The target is an ELM2 domain-containing protein from Alkaliphilus.

Target sequence: MMELQLAKNKLVADNYTCVVVSKGVVCYTSVEKGIKPLMLPLMQDKNIFSNMVLADKIIGKAAALLVIYSGITKVYADTMSSEAKKIFEKNNVHYEYQVEVPYILNRDKTSICPIEKLVEKIDSPDDAYNEIKEFLIK

Starting antibody Fv, with the heavy chain (HC) and light chain (LC) each numbered sequentially: VH: EVKLVESGEGLVKPGGSLKLSCAASGFTFSESHMSWVRQTPEKRLDWVAYIFGNGSKIYYADTVKGRFTISRDNARNTLYLQMSSLKSEDTAMYYCTRLSFNSREMIMIVWGTGTTVTVSS VL: DIVMTQSQKFMSTSVGDRVSVTCKASQNILGPVAWYQQKSGQSPKVVIYSGSNRKSGVPDRFTGSGSGTDFTLTISNVQSEDLAEYFCHQGFIVPTTFGGGTKLEIK

All structures and binding outcomes described here are computational predictions, and none has been measured experimentally.

## Round 1: HC Phe52

Replacing HC Phe52 with Leu probably leaves the binder with far lower predicted affinity than its parent, the starting design. In the parent, this CDR-H2 ring rests against target Cys27, Ile48 and Met52. The variant cannot be placed reliably on the target, so its contacts are unknown. Leucine is also hydrophobic, which suggests that this patch needs the size or flat shape of phenylalanine as well. Phe52 is retained.

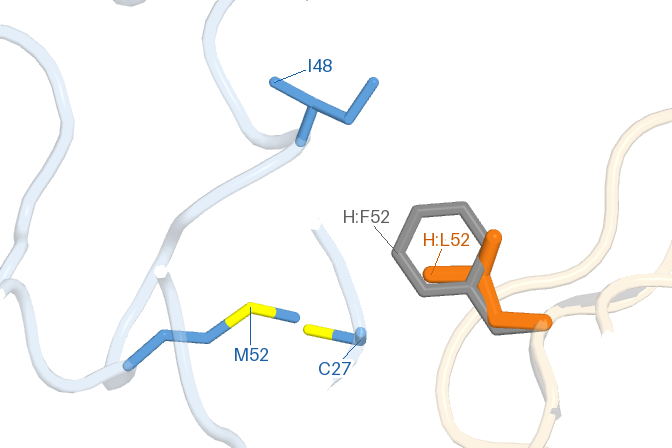
HC Phe52 to Leu is overlaid on the parent's pose, with the old side chain in gray, the new one in orange, and target Cys27, Ile48 and Met52 in blue. Dashes in these pictures mark polar contacts in a single prediction; the text follows the consensus of the predictions, so the two can differ.

## Round 2: HC Met106

If HC Met106 to Trp is introduced, binding is predicted to improve. The methionine, in CDR-H3, has no consistent partner, whereas the tryptophan forms a hydrogen bond with target Gln44. The indole NH offers a donor that the methionine side chain lacks, which may explain the gain. LC Phe92 also comes to lie against target Gln44, although HC Ser103 loses its backbone hydrogen bond to target Tyr28 and LC Leu30 leaves target Leu136. This variant becomes the parent.

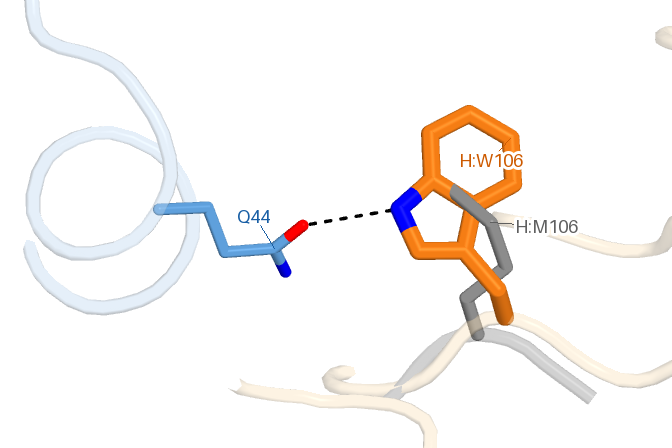
HC Met106 to Trp is shown with target Gln44.

## Round 3: HC Phe101 and Ser103

In brief, the prediction for HC Phe101 to Met together with HC Ser103 to Lys is far worse. Both positions lie in CDR-H3. In the parent, Phe101 sits against target Tyr28, Pro41 and Ile48, while Ser103 only grazes target Tyr28 and Thr29. No dependable binding geometry emerges for the variant. Either the loss of the ring or the arrival of a long, charged side chain could be responsible, and this round cannot separate them. The parent is unchanged.

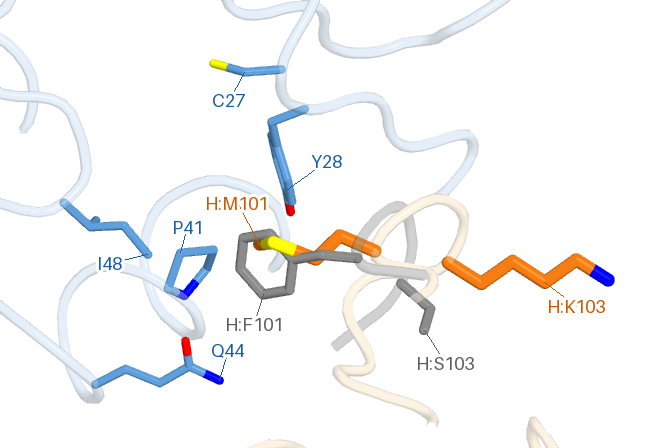
HC Phe101 to Met and HC Ser103 to Lys are shown with target Cys27, Tyr28, Pro41, Gln44 and Ile48.

## Round 4: HC Phe101

HC Phe101 to Met alone probably impairs binding in the modelled complex. Methionine reaches the same target residues as phenylalanine, namely Tyr28, Pro41 and Ile48, so no missing partner explains the decline. A rigid aromatic face may fit against the tyrosine and proline rings better than a flexible thioether does. The parent keeps Phe101.

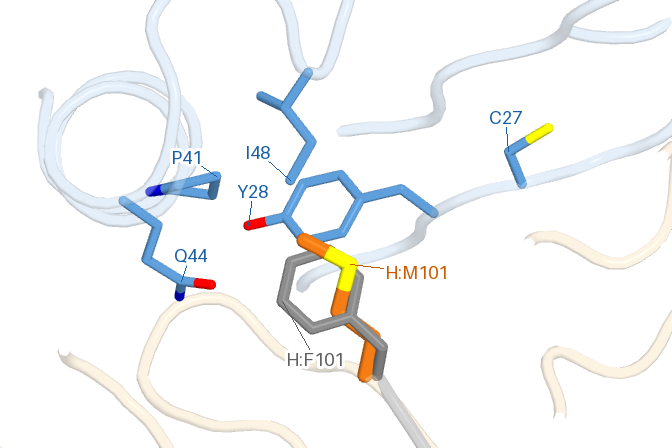
HC Phe101 to Met is shown with target Cys27, Tyr28, Pro41, Gln44 and Ile48.

## Round 5: HC Ser103

Tested alone, HC Ser103 to Lys is expected to come out far behind the parent. The serine lies at the edge of contact with target Tyr28 and Thr29, and the lysine variant has no well-defined placement. Lysine's length or charge may be hard to accommodate in this part of the loop, even though the residue it replaces touches little. This replacement could by itself account for the large decline in round 3, and it is not kept.

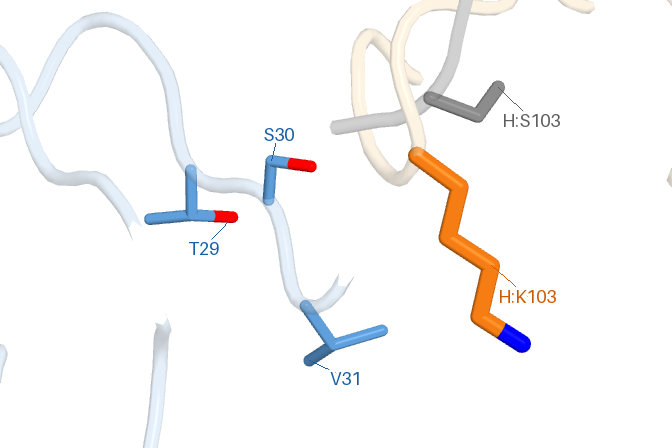
HC Ser103 to Lys is shown with target Thr29, Ser30 and Val31.

## Round 6: HC Ser103 and LC Pro95

With HC Ser103 to Lys and LC Pro95 to Met, the modelled binder appears to hold the target less tightly. The lysine exchanges serine's marginal contact with target Tyr28 and Thr29 for packing against target Val31. LC Leu30 gains target Leu40, but HC Phe101 loses target Ile48 and HC Trp106 loses its hydrogen bond to target Gln44. Fitting the lysine may therefore disturb the rest of CDR-H3.

Neither proline nor methionine at LC position 95, in CDR-L3, engages the target consistently, so direct contacts do not explain why the decline is milder than in round 5. Neither replacement is kept.

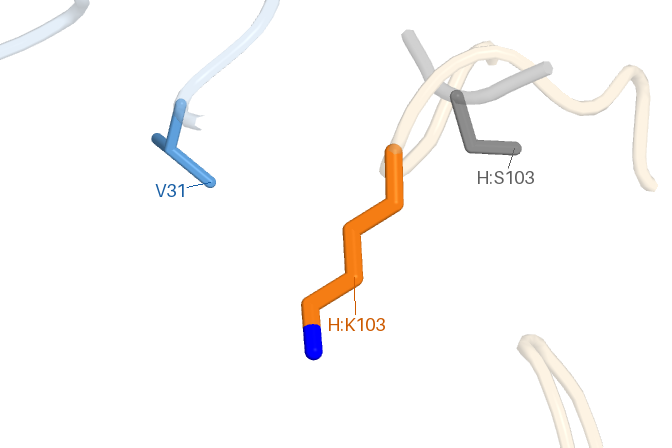
HC Ser103 to Lys is shown with target Val31.

## Round 7: LC Phe92

LC Phe92 to Ser probably leaves predicted affinity about where it is. The phenylalanine, in CDR-L3, lies against target Leu40, Met43 and Gln44, and its backbone forms a hydrogen bond with Gln44. Serine keeps only a glancing contact with that glutamine.

Elsewhere, HC Lys57 gains a hydrogen bond to target Ser50, HC Tyr59 meets target Ile48, and LC Leu30 trades target Ile137 for Leu40. These adjustments may offset the missing ring, or the ring may contribute less than its contacts suggest. The parent is unchanged.

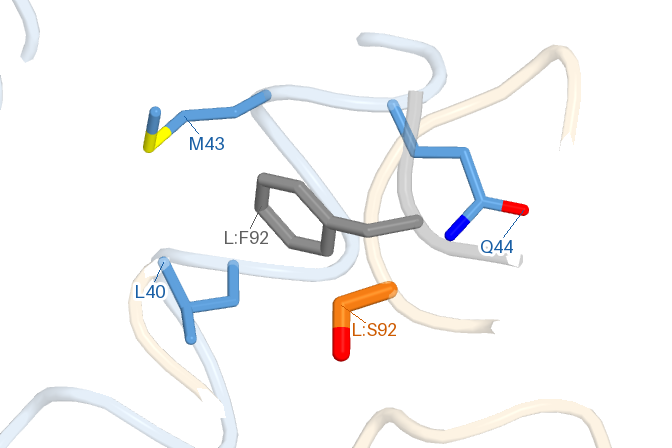
LC Phe92 to Ser is shown with target Leu40, Met43 and Gln44.

## Round 8: HC Trp106 and LC Phe92

If HC Trp106 to Tyr and LC Phe92 to Tyr are introduced, binding is predicted to weaken sharply. Both parent residues form hydrogen bonds with target Gln44, Phe92 through its backbone, and Phe92 also covers target Leu40 and Met43. The variant's placement is too uncertain to assign contacts. Tyrosine may misplace the donor at HC position 106 or bring a hydroxyl against nonpolar surface at LC position 92, but neither effect is isolated. Both replacements are discarded.

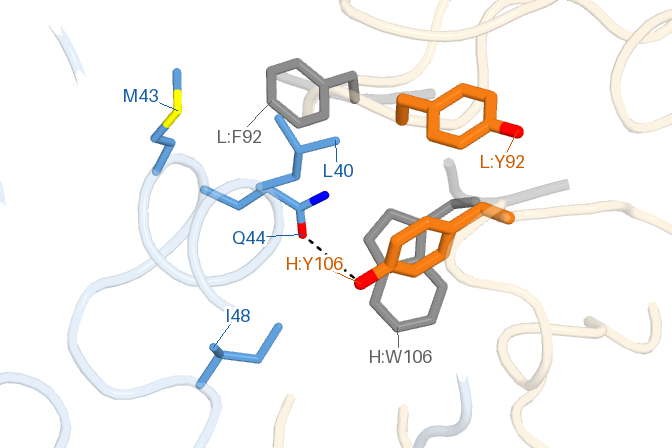
HC Trp106 to Tyr and LC Phe92 to Tyr are shown with target Leu40, Met43, Gln44 and Ile48.

## Round 9: HC Ser56 and LC Phe92

In a word, the prediction for HC Ser56 to Val with LC Phe92 to Ser is better. In CDR-H2, Ser56 only brushes target Ser22 and Met52, whereas valine settles against target Lys23, whose methylene groups can suit a small hydrophobic partner. LC Ser92 gives up the ring's packing against target Leu40, Met43 and Gln44, but here preserves the backbone hydrogen bond to Gln44.

CDR-H3 also gains contacts. HC Ser103 forms a hydrogen bond to the backbone of target Val31, while HC Arg104 bonds through its own backbone to target Tyr28 and meets target Pro41. Because LC Ser92 alone is neutral, the valine is the likelier source of the gain, although it may depend on the pairing. Both replacements enter the parent.

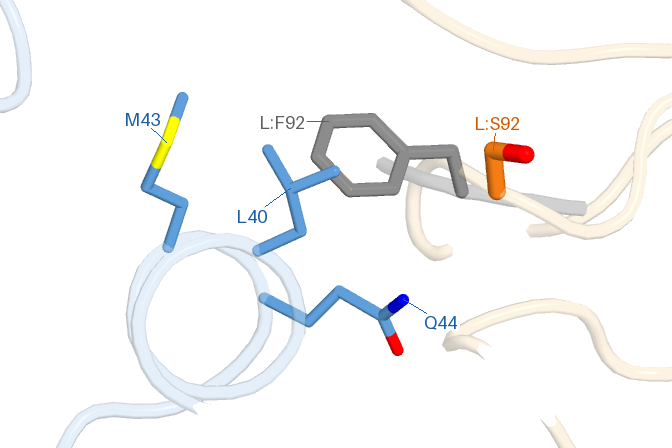
LC Phe92 to Ser is shown beside target Leu40, Met43 and Gln44.

## Round 10: HC Val56 and Tyr59

HC Val56 to Thr with HC Tyr59 to Ser probably impairs modelled binding severely. In the parent's CDR-H2, Val56 contacts target Lys23, and Tyr59 both lies against target Asp45 and forms a hydrogen bond with it. The variant yields no trustworthy complex. Threonine makes a nonpolar contact more polar, and serine is probably too short to put its hydroxyl where tyrosine does, so either could contribute. The parent stands.

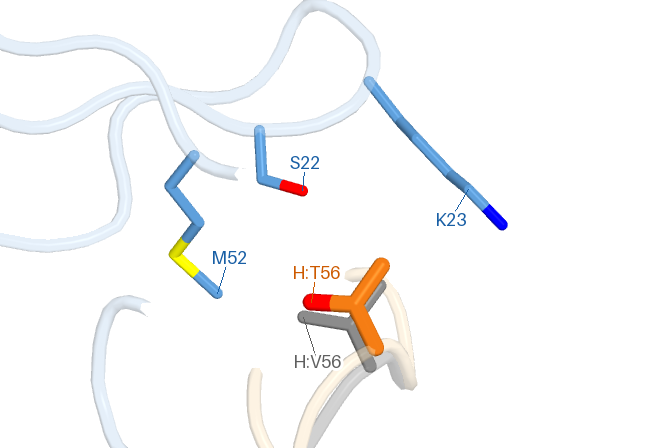
HC Val56 to Thr is shown with target Ser22, Lys23 and Met52.

## Round 11: HC Arg104 and LC Val94

If HC Arg104 to Lys and LC Val94 to Thr are tested together, they are expected to fall behind the parent. Arg104, in CDR-H3, forms a salt bridge with target Glu32, lies across Leu40 and Pro41, and makes backbone hydrogen bonds to Tyr28 and Gln44. It also sits near the like charge of target Lys36. Lysine keeps the salt bridge and rests against Glu32, but loses the other interactions. HC Asn102 and Ser103 lose their hydrogen bonds to target Thr29, and Ser103 exchanges its bond to target Val31 for one to Tyr28.

In CDR-L3, threonine replaces valine's packing against target Gln44 with a hydrogen bond to that residue's backbone. The two effects are not separated, but preserving the salt bridge seems insufficient. Neither replacement is kept.

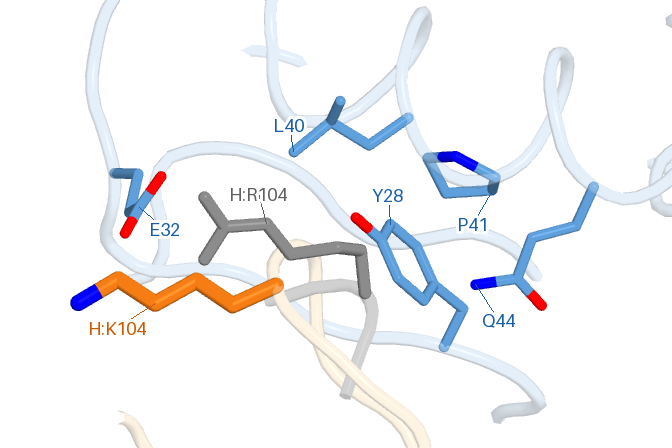
HC Arg104 to Lys is shown with target Tyr28, Glu32, Leu40, Pro41 and Gln44.

## Round 12: HC Ser30 and Tyr59

With HC Ser30 to Met and HC Tyr59 to Ile, computed binding appears far weaker. HC position 30, in CDR-H1, only skims target Val25 with either side chain. Isoleucine at position 59 has no hydroxyl and makes only faint contact with target Asp45, where tyrosine provides packing and a hydrogen bond. HC Asn102 also loses its bond to target Thr29, and HC Arg104 loses its bond to target Tyr28 and its contact with Pro41. As in round 10, removal of Tyr59 is a plausible cause but is not isolated. The parent is retained.

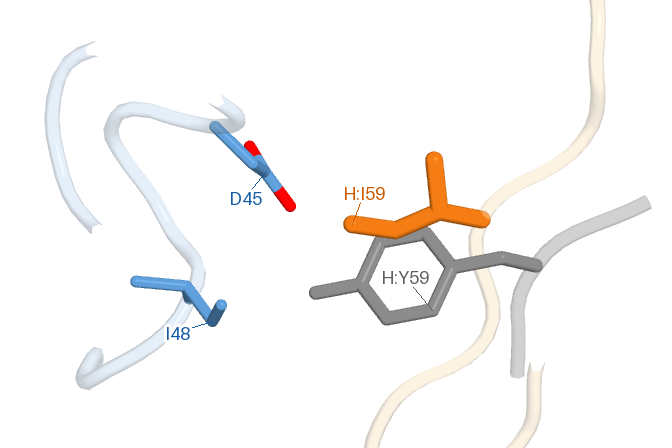
HC Tyr59 to Ile is shown with target Asp45 and Ile48.

## Round 13: HC Arg104 and LC Thr96

HC Arg104 to Trp with LC Thr96 to Ser probably leaves the binder with much higher predicted affinity. Tryptophan preserves the backbone hydrogen bonds to target Tyr28 and Gln44 and the contacts with Leu40 and Pro41, and extends its packing over target Glu32, Lys36 and Pro37. The salt bridge to Glu32 disappears, as does the positive charge near Lys36. HC Ser103 loses its bond to target Val31 and its contact with Glu32.

A broad, neutral ring plausibly suits this surface of prolines, leucine and the aliphatic portions of charged side chains better than arginine or lysine does. LC position 96, in CDR-L3, has no persistent target contact before or after. The contacts thus point to the tryptophan, although an indirect contribution from the serine cannot be excluded. Both replacements are carried forward.

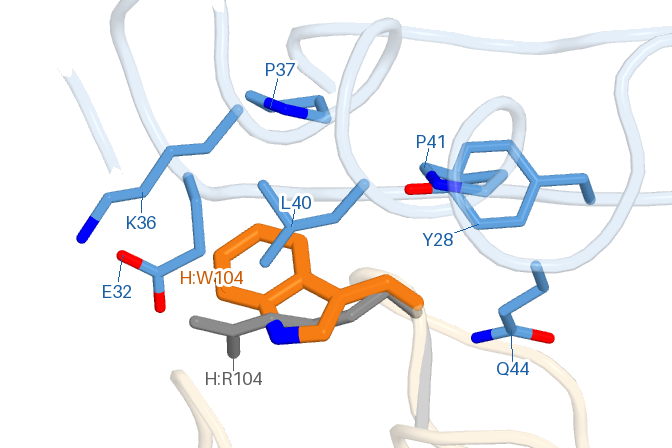
HC Arg104 to Trp is shown with target Tyr28, Glu32, Lys36, Pro37, Leu40, Pro41 and Gln44.

## Round 14: HC Phe52 and Asn54

If HC Phe52 to Tyr and HC Asn54 to Gln are introduced, binding is expected to weaken greatly. Tyrosine keeps phenylalanine's contact with target Cys27 but loses Ile48 and Met52. Glutamine still lies against target Val25 but lacks asparagine's hydrogen bond to the backbone of target Ser22. Also in CDR-H2, HC Val56 gains contact with target Ser22 and HC Lys57 loses its bond to target Ser50. The added hydroxyl may suit the hydrophobic patch poorly, and the added methylene may misalign the amide, in unknown proportions. The parent is unchanged.

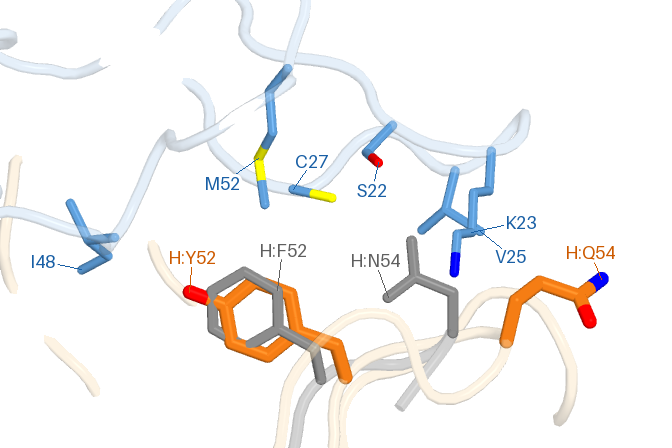
HC Phe52 to Tyr and HC Asn54 to Gln are shown with target Ser22, Lys23, Val25, Cys27, Ile48 and Met52.

## Round 15: HC Asn54 and Tyr59

In short, the prediction for HC Asn54 to Leu with HC Tyr59 to Phe is far worse. Leucine retains contact with target Val25, but its side chain cannot bond to the backbone of target Ser22. Phenylalanine retains target Ile48 but loses both the hydrogen bond and the packing with Asp45. HC Phe52, Lys57 and Phe101 also lose target Met52, Ser50 and Pro41, respectively.

New contacts from HC Asn102 and Ser103 to the target's Ser30–Val31 segment do not compensate. The polar groups of CDR-H2 may help position the surrounding hydrophobic contacts, although their separate contributions are unresolved. Neither replacement is kept.

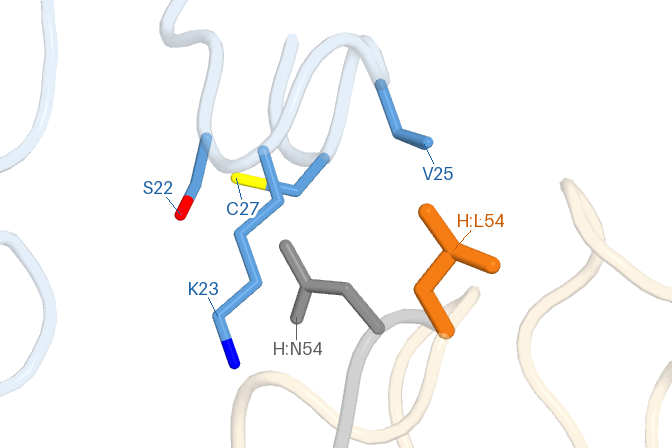
HC Asn54 to Leu is shown with target Ser22, Lys23, Val25 and Cys27.

## Final design

The best design is the variant from round 13, which is predicted to bind far better than the starting Fv and has a confidently modelled interface. It carries HC Ser56 to Val, HC Arg104 to Trp, HC Met106 to Trp, LC Phe92 to Ser and LC Thr96 to Ser.

Final sequence: VH: EVKLVESGEGLVKPGGSLKLSCAASGFTFSESHMSWVRQTPEKRLDWVAYIFGNGVKIYYADTVKGRFTISRDNARNTLYLQMSSLKSEDTAMYYCTRLSFNSWEWIMIVWGTGTTVTVSS VL: DIVMTQSQKFMSTSVGDRVSVTCKASQNILGPVAWYQQKSGQSPKVVIYSGSNRKSGVPDRFTGSGSGTDFTLTISNVQSEDLAEYFCHQGSIVPSTFGGGTKLEIK

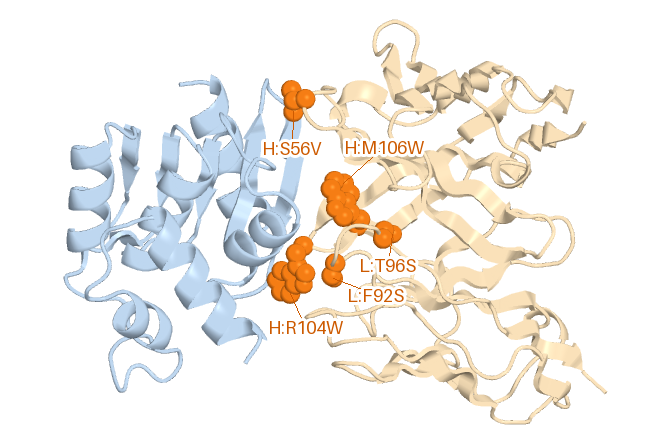
The final complex is shown with the target in pale blue, the binder in pale orange, and side chains that differ from the start as orange spheres.

## What the predictions favor

The predictions favor an interface carried mainly by CDR-H2 and CDR-H3. In CDR-H3, they favor aromatic side chains: HC Phe101 against target Tyr28, Pro41 and Ile48, HC Trp104 across target Glu32, Lys36, Pro37, Leu40 and Pro41, and HC Trp106 bonded to target Gln44. Between these, the small polar HC Asn102 and Ser103 bond to target Thr29 and Ser30.

In CDR-H2, they favor HC Phe52 on target Cys27, Ile48 and Met52, and a small hydrophobic residue, HC Val56, beside target Lys23. Hydrogen bonds surround this packing, from HC Asn54 to target Ser22, HC Lys57 to target Asn47 and Ser50, and HC Tyr59 to target Asp45. HC His33 in CDR-H1 adds one to target Cys27, although it and Lys57 are never varied. The light chain contributes less, with LC Leu30 on target Leu40 and LC Ser92 and Val94 at target Gln44, and LC position 92 needs no ring.

The predictions disfavor leucine at HC position 52, methionine at HC position 101 and lysine at HC position 103. On the evidence of paired replacements only, they also disfavor giving up the hydrogen bonds of HC Asn54 and Tyr59, or treating tyrosine as a safe substitute for the other aromatic residues at this interface.